An arginine at the end of an acid-rich helix stood out in the binding site of the target, a carrier domain-containing protein. The binder was an antibody Fv. All structures and binding effects reported here were predicted by computation, and none was measured in a laboratory.

Target sequence: MALTPHAAGRHRVRERRSATMSTAEEISTLLVANFGTDPLAIAPEVSLRHLRLDSLALEELRLIIEDRMGVDLDDVQLSSRDTVGRLVDLVHRKAAA

Starting Fv: VH: QVQLVQSGAEVKKPGSSVKVSCKASGGNFRRSLFSWVRQAPGQGLEWMGWIIPISGRTNYAQKFQGRVIITADESSNTAYMELNSLKSEDTAVYYCAKREKKKKKNSNSNRVGDDEIWGQGTMVTVSS VL: DIVLTQTPLSLPVSLGDQASISCRSSQSVLQSSGNSLLHWYLQKPGQSPKLLIYKISNRLSGVPDRFSGSGSGTDFTLKISRVEAEDLGVYFCSQEDGIFRQTFGAGTKLELK

Structure prediction before any mutation:
């Protein structure tokens, strides 16, 4: 792909978030950076509680996801019982709409 | 509509402390990130730190670590920045700012744009 | 910390001119998420700074389309196609990292010749 000098302008960065990074990858990055989550513990079937995200942390996570991914999650109910996979699906649907 | 109104100008002596308030009206105070930025006369902008009121979690610029304390009071929708051990070099206008989501009302999209709301600034003068 | 270097520091113009302001970062501002969190602010005389463009090229609502942002890696540009009197002031580029820590360029004063 365009990896020559000067090819860096725009080509892949012109693309939406999904073209450079999936919703799942983006959320994993946010969990690691902002909550210190072990990247090896993140998997679709793992609950947010298992990642040690209590109700206050979930509200911070909502704020961070909304800011970084440009989505509105006000009508989304998040619970510590939700899995990472469900969170990713919820955010992905909001980002695609 | 969201507004940030800051406390009034202050004149302080070296070695003292100042605590600037930033009262938010409108928006979601708890689920927000509030930043403090200062500007010395004729100079550029300098980020000092932020707070997320819902958890009280803060992050400070290294330059201010140990001298700055940022807090939030949910009951009054007010963020505070306290700067200790003041020096003449701390003479500046101090701003609070928060990120604000903007929905696209003429769209069926759940996407939002970003906006940023700034307070009017608080002049703090440190002189002997 | 990432240092942002703006050029020029002062940009004298006539109304109707095209203006171009450069911001160069000491290291890449590209996050692992694929986002480059590089922003532009305008501070008009006597006012608080106002965000104009976020994430390189996204204009906020109400920002005229004569403003455009571009760039990648470490080199970013703000262009104003036809300067109007309301555009005069100091322009700052800014970047934030993945945990919302922020730095600003020194500013570029857009002023009449």
């Amino acid at each position: 792909m365009a990896l020559t000098p000067h090819a860096a302008g725009r080509h892949r960065v012109r693309e939406r978030r999904s073209a450079t990074m999936s919703t799942a990858e983006e959320i994993s990055t946010l969990l690691v950076a902002n909550f210190g989550t072990d990247p090896l513990a993140i998997a679709p079937e793992v609950s947010l509680r298992h990642l040690r995200l209590d109700s206050l942390a979930l509200e911070e996570l909502r704020l961070i996801i909304e800011d970084r991914m440009g989505v509105d999650l006000d009508d989304v109910q998040l619970s510590s019982r939700d899995t990472v996979g469900r969170l990713v699906d919820l955010v992905h649907r909001k980002a695609a709409a | 509509q969201v507004q940030l109104v800051q406390s009034g100008a202050e004149v302080k002596k070296p070695g003292s402390s100042v605590k600037v308030s930033c009262k938010a009206s409108g928006g979601n105070f708890r689920r927000s990130l509030f930043s403090w930025v200062r500007q010395a006369p004729g100079q550029g902008l300098e980020w000092m730190g932020w707070i997320i009121p819902i958890s009280g979690r803060t992050n400070y610029a290294q330059k201010f670590q140990g001298r700055v304390i940022i807090t939030a009071d949910e009951s009054s929708n007010t963020a505070y920045m306290e700067l200790n051990s003041l020096k003449s070099e701390d003479t500046a206008v101090y701003y609070c700012a928060k990120r604000e989501k903007k929905k696209k009302k003429n769209s069926n999209s759940n996407r939002v744009g970003d906006d940023e709301i700034w307070g009017q600034g608080t002049m703090v003068t440190v002189s002997s | 910390d990432i240092v942002l270097t703006q050029t020029p520091l002062s940009l004298p113009v006539s109304l109707g001119d095209q203006a171009s302001i450069s911001c160069r970062s000491s290291q890449s501002v590209l996050q692992s998420s694929g986002n480059s969190l590089l922003h532009w602010y305008l501070q008009k005389p006597g006012q608080s700074p106002k965000l104009l463009i976020y994430k390189i090229s996204n204009r906020l609502s109400g920002v005229p389309d004569r403003f455009s942002g571009s760039g990648s890696g470490t080199d970013f540009t703000l262009k104003i196609s036809r300067v109007e009197a309301e555009d005069l002031g100091v322009y700052f580029c800014s970047q934030e990292d993945g945990i919302f820590r922020q730095t600003f360029g020194a500013g570029t004063k857009l002023e009449l010749k």

Numbering ran sequentially along each chain, with binder residues marked VH or VL and target residues left without a prefix. In the starting model, VL surrounded that arginine, R68, while VH covered the helix from E59 to D67 and the loop beyond. Each variant was compared with the baseline, the best design up to that point.

## Variant 1

The modeled complex suggested that VL L37Y/F100K loosened binding, and the pair was discarded. VL Y37 added a hydrogen bond to the R68 backbone. However, VL F100 had rested against I64, D67 and R68, whereas lysine only grazed the similarly charged R68. Lost aromatic packing was a plausible cause, although neither mutation was tested alone.

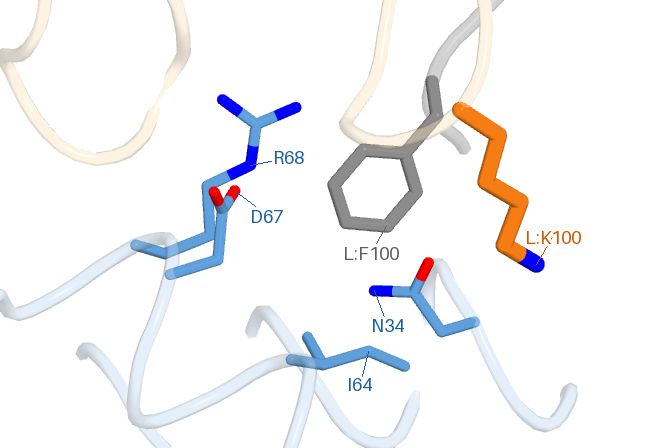
VL F100K beside N34, I64, D67 and R68, with the old side chain gray, the new one orange and target residues blue. Throughout, dashed lines are the polar contacts of just the one model drawn; the text follows the consensus of the predictions, so the two can differ.

## Variant 2

Predicted engagement intensified greatly with VH I52F/I54V plus VL I99S, which became the baseline. In CDR-H2, VH F52 kept contact with E60 and L63 and also reached I64, while VH V54 met E60 as well as E59. VL S99 largely withdrew from A33 and N34. A broad ring beside a smaller neighbor may have fitted the helix better, but the three contributions were not separated.

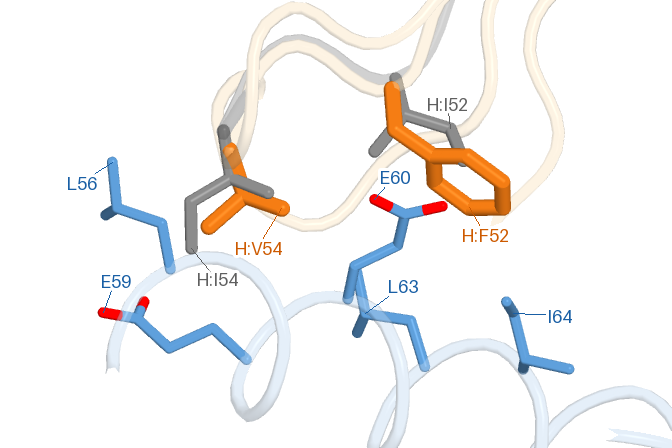
VH I52F/I54V with target L56, E59, E60, L63 and I64.

## Variant 3

According to the structural model, VH R31K/V54I/R111K left binding about the same, and the baseline stood. VH K31 kept L63 packing and the D74 salt bridge, losing both an E66 bridge and an unfavorable approach to R62. VH I54 added contact with L63. VH R111 had only brushed G70, and its replacement found no stable partner.

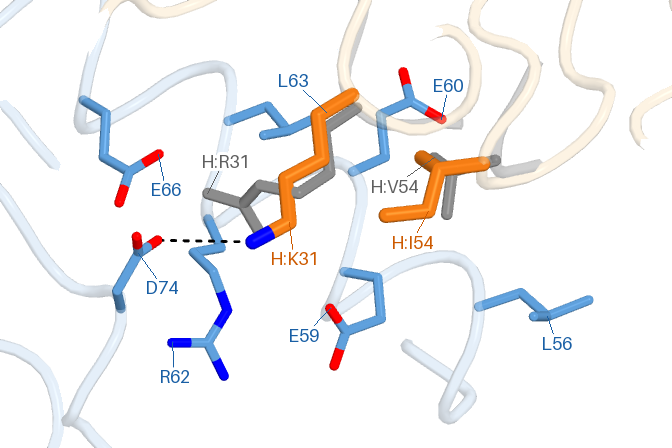
VH R31K/V54I with target E59, E60, R62, L63, E66 and D74.

## Variant 4

Modeling suggested that VH R57I/K101R loosened binding sharply, and it was rejected. VH R57 had formed a salt bridge with E60, hydrogen-bonded to the N34 backbone and lain against F35, while VH K101 had contacted E66. The variant could not be placed reliably on the target. Isoleucine's inability to make arginine's polar contacts offered one possible explanation.

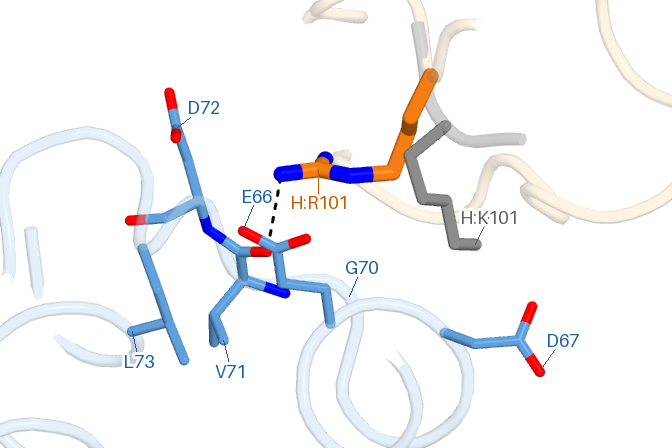
VH K101R with target E66, D67 and G70 to L73.

## Variant 5

Predicted engagement faded greatly with VL F100M, which was not kept. Phenylalanine at this CDR-L3 position had spanned I64, D67 and R68, but methionine reached only I64. As the sole mutation, it implied that hydrophobicity was insufficient without the ring's broad, flat face.

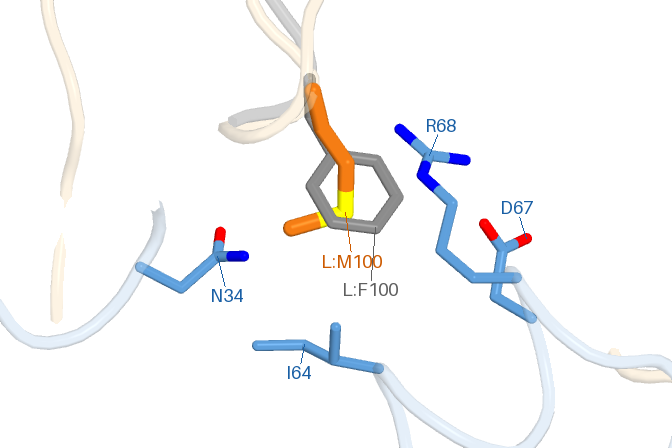
VL F100M with target N34, I64, D67 and R68.

## Variant 6

In the structural model, VH R31K/R111K increased binding and became the baseline. VH K31 in CDR-H1 again kept L63 and D74, giving up the E66 bridge but avoiding the positive R62. VH K111 replaced a marginal G70 contact with a hydrogen bond to the A95 backbone. Either change could have helped. Variant 3 differed only by VH V54I, so valine appeared preferable there despite isoleucine's extra contact.

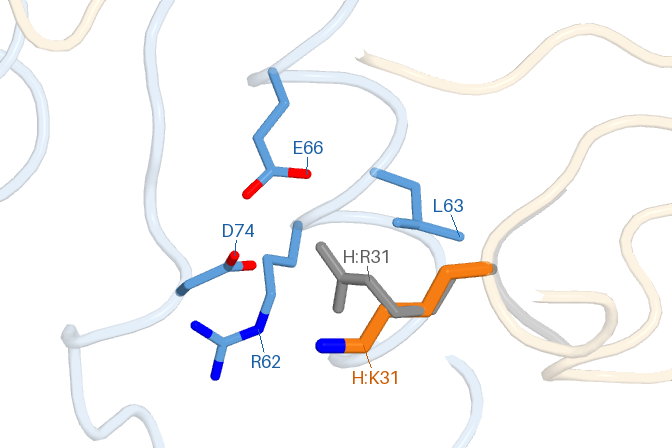
VH R31K with target R62, L63, E66 and D74.

## Variant 7

The modeled complex indicated much looser binding for VH D114E plus VL G98I/F100L, and the set was dropped. VH E114 brought negative charge near D67, where aspartate had made no stable contact. VL I98 exchanged a backbone hydrogen bond to N34 for packing against T29, L30, A33 and R68. VL L100 merely grazed D67, and VL E96 lost its R68 salt bridge. Repulsion and the missing ring may have outweighed the new packing.

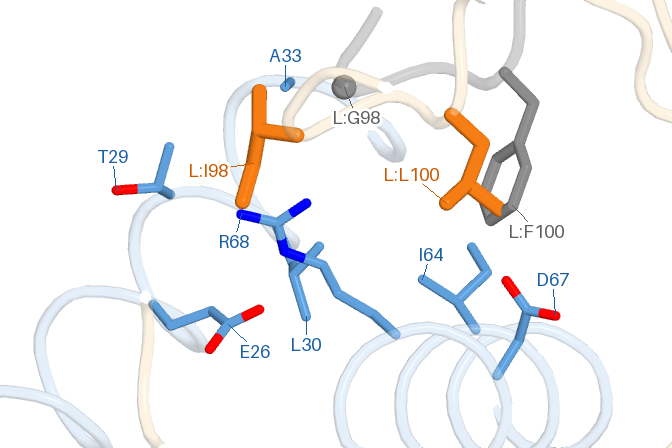
VL G98I/F100L with target T29, L30, A33, I64, D67 and R68.

## Variant 8

Engagement was predicted to fade steeply with VH F52V, so phenylalanine stayed. Its ring had covered E60, L63 and I64, and the valine variant yielded no trustworthy binding geometry. Valine was probably too short to span this face of the helix.

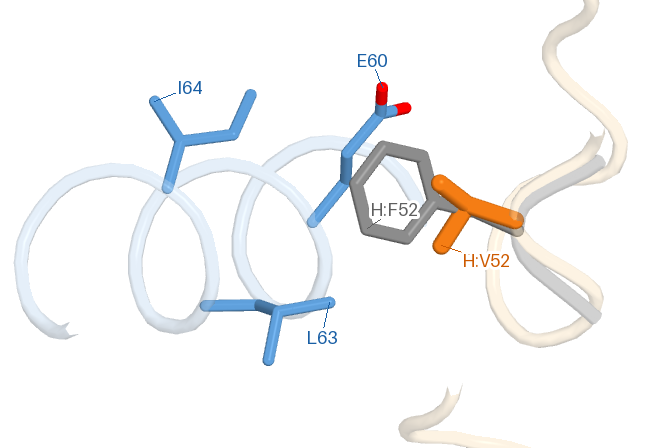
VH F52V with target E60, L63 and I64.

## Variant 9

According to the model, VH R99A plus VL K55L greatly decreased binding, and both were discarded. Alanine removed the salt bridge from VH R99 to D67, along with its proximity to R68. VL position 55 had no persistent contact before or after. The Fv shifted, and VH K101 lost its bridge to D72, suggesting that charge pairing had helped position CDR-H3.

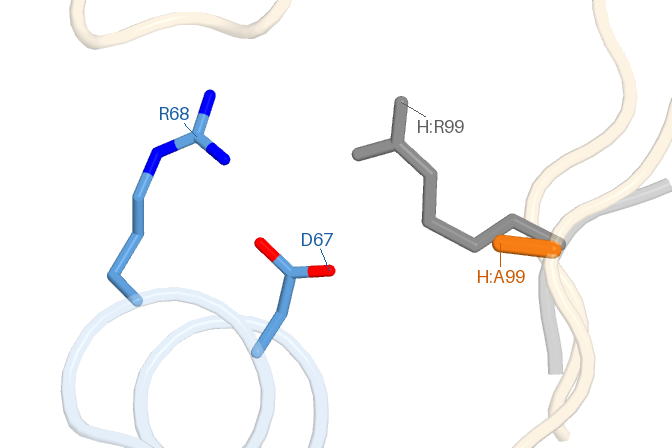
VH R99A with target D67 and R68.

## Variant 10

The modeled complex suggested that VL F100W loosened binding substantially, and it was rejected. Tryptophan retained contact with I64, D67 and R68 and added a hydrogen bond to D67. However, the Fv moved, costing VH S55 its packing against E60 and VH R57 its bond to N34. The larger ring may have been accommodated at the expense of CDR-H2.

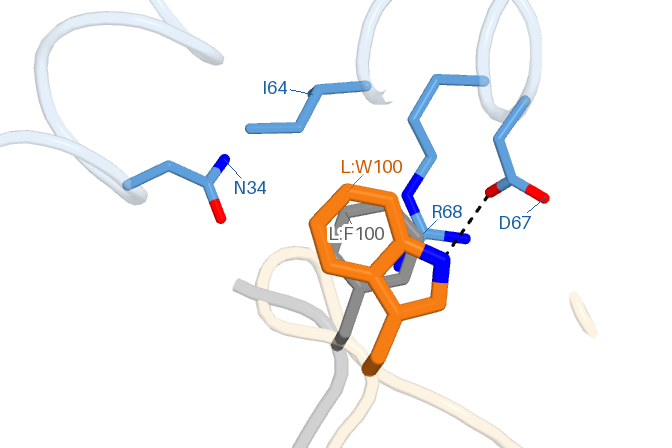
VL F100W with target N34, I64, D67 and R68.

## Variant 11

Computed engagement fell sharply for VH R30H plus VL E96Q, leaving the baseline in place. VH R30 had formed a salt bridge with E59, as had VL E96 with R68 despite lying near D67. No dependable complex emerged. Both replacements were largely neutral, so the loss of either bridge could have contributed.

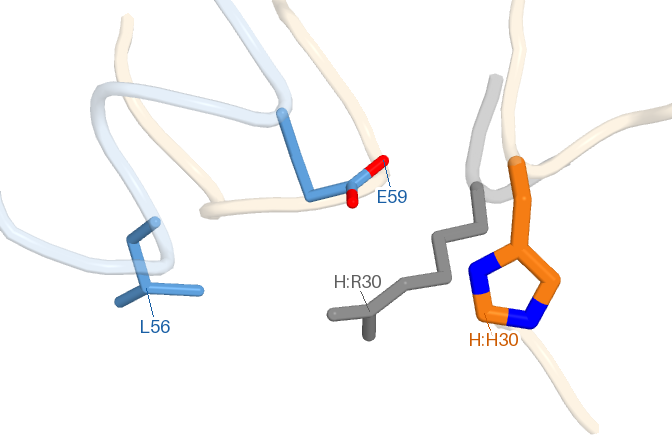
VH R30H with target L56 and E59.

## Variant 12

According to the structural model, VH D114S increased binding, and it was carried forward. This CDR-H3 aspartate had lacked a stable contact, and serine only brushed D67. Gains appeared elsewhere: VH K103 bridged to D74, VH N110 settled against K94, and VL S32 hydrogen-bonded to E26. Removing a negative charge probably suited the acidic surface, consistent with the poor showing of the glutamate-containing variant 7.

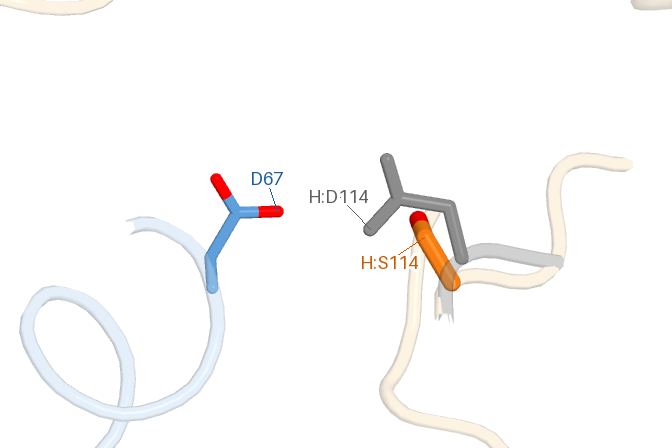
VH D114S with target D67.

## Variant 13

Modeling pointed to far looser binding for VH S55F/V112Y plus VL E96K, which was set aside. VH S55 had hydrogen-bonded to E60, VH V112 had lain along G70 to D72, and VL E96 had paired with R68. The new placement was too uncertain to assign contacts. Crowding by either ring and charge reversal beside R68 were all plausible causes.

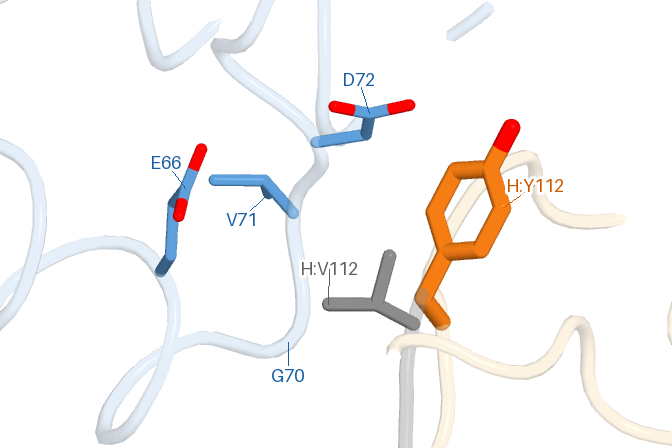
VH V112Y with target E66, G70, V71 and D72.

## Variant 14

Predicted engagement faded with VH V54R/V112G plus VL G34Q, and none was retained. VH R54 left E59 and E60 for L56. VH G112 kept the backbone hydrogen bond to G70 but lost valine's packing, and VL Q34 traded a faint T20 contact for one with E26. Despite new contacts with D67 and A33, VH lost salt bridges to E59 and D74, and VH F52 parted from L63. The two valines may have helped seat the surrounding loops.

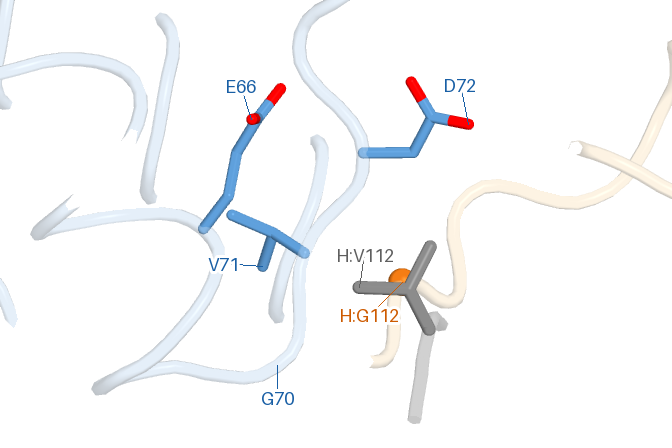
VH V112G with target E66, G70, V71 and D72.

## Variant 15

In the structural model, VL G34S left binding essentially unaffected, and glycine remained. This CDR-L1 residue had only skimmed T20, and serine made no lasting contact, as expected of a peripheral position.

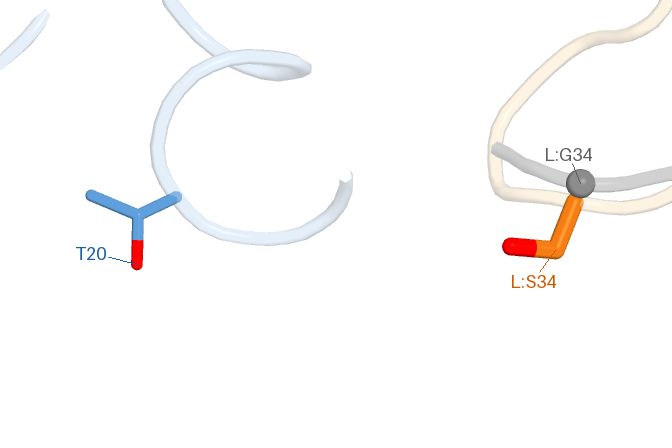
VL G34S with target T20.

## Variant 16

The modeled complex suggested that VH S55N/K103W plus VL S99N loosened binding greatly, and the set was rejected. VH N55 kept the E60 hydrogen bond and added one to the L56 backbone, but no longer packed against E60. VH W103 still touched D72 without lysine's salt bridges to D72 and D74. VL N99 remained marginal, while VL S32 lost E26 and R68. The missing positive charge was a plausible contributor, though it was not isolated.

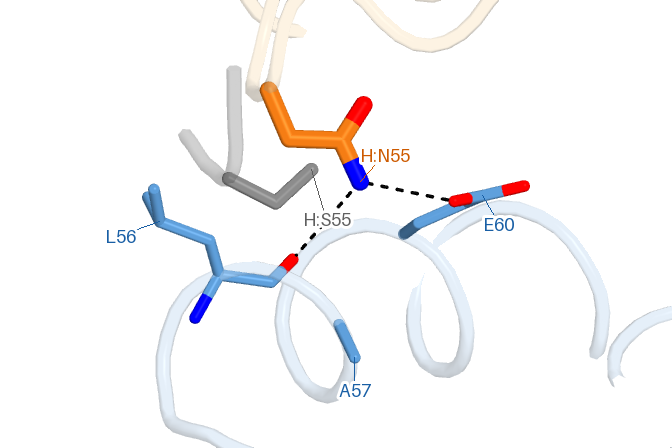
VH S55N with target L56, A57 and E60.

## Final design

Variant 12 was the best overall, carrying VH R31K/I52F/I54V/R111K/D114S and VL I99S. It was predicted to bind far better than the starting Fv, with a confidently modeled interface.

Final Fv: VH: QVQLVQSGAEVKKPGSSVKVSCKASGGNFRKSLFSWVRQAPGQGLEWMGWIFPVSGRTNYAQKFQGRVIITADESSNTAYMELNSLKSEDTAVYYCAKREKKKKKNSNSNKVGSDEIWGQGTMVTVSS VL: DIVLTQTPLSLPVSLGDQASISCRSSQSVLQSSGNSLLHWYLQKPGQSPKLLIYKISNRLSGVPDRFSGSGSGTDFTLKISRVEAEDLGVYFCSQEDGSFRQTFGAGTKLELK

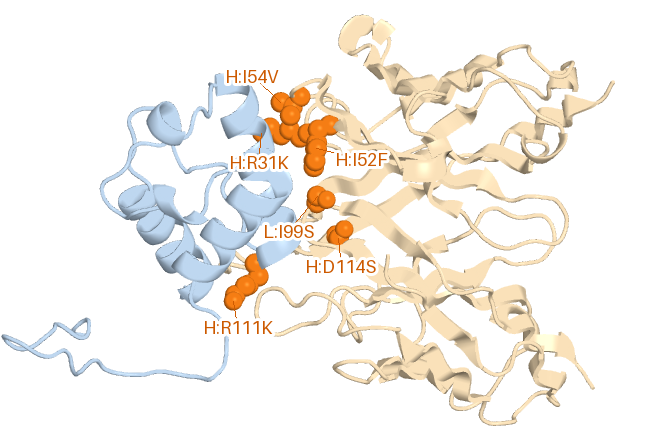
The final complex, with the target pale blue, the binder pale orange and side chains differing from the start as orange spheres.

## What the predictions favored

The clearest preference was for two phenylalanines on the target helix: VH F52 over E60, L63 and I64, and VL F100 over I64, D67 and R68. Valine at the former, or methionine or tryptophan at the latter, was enough to weaken predicted binding greatly.

Around these rings, the models favored complementary charge. VH R30, K31, R57, R99, K101 and K103 faced the acidic stretch from E59 to D74, VL E96 paired with R68, and neutral serine outperformed aspartate at VH 114. Compact side chains suited VH V54, S55 and V112, the last also pairing its backbone with G70. On the less direct evidence of combined mutations, the changes to avoid were neutralizing or reversing the paired charges, enlarging those compact residues, and stripping the side chain from VH V112.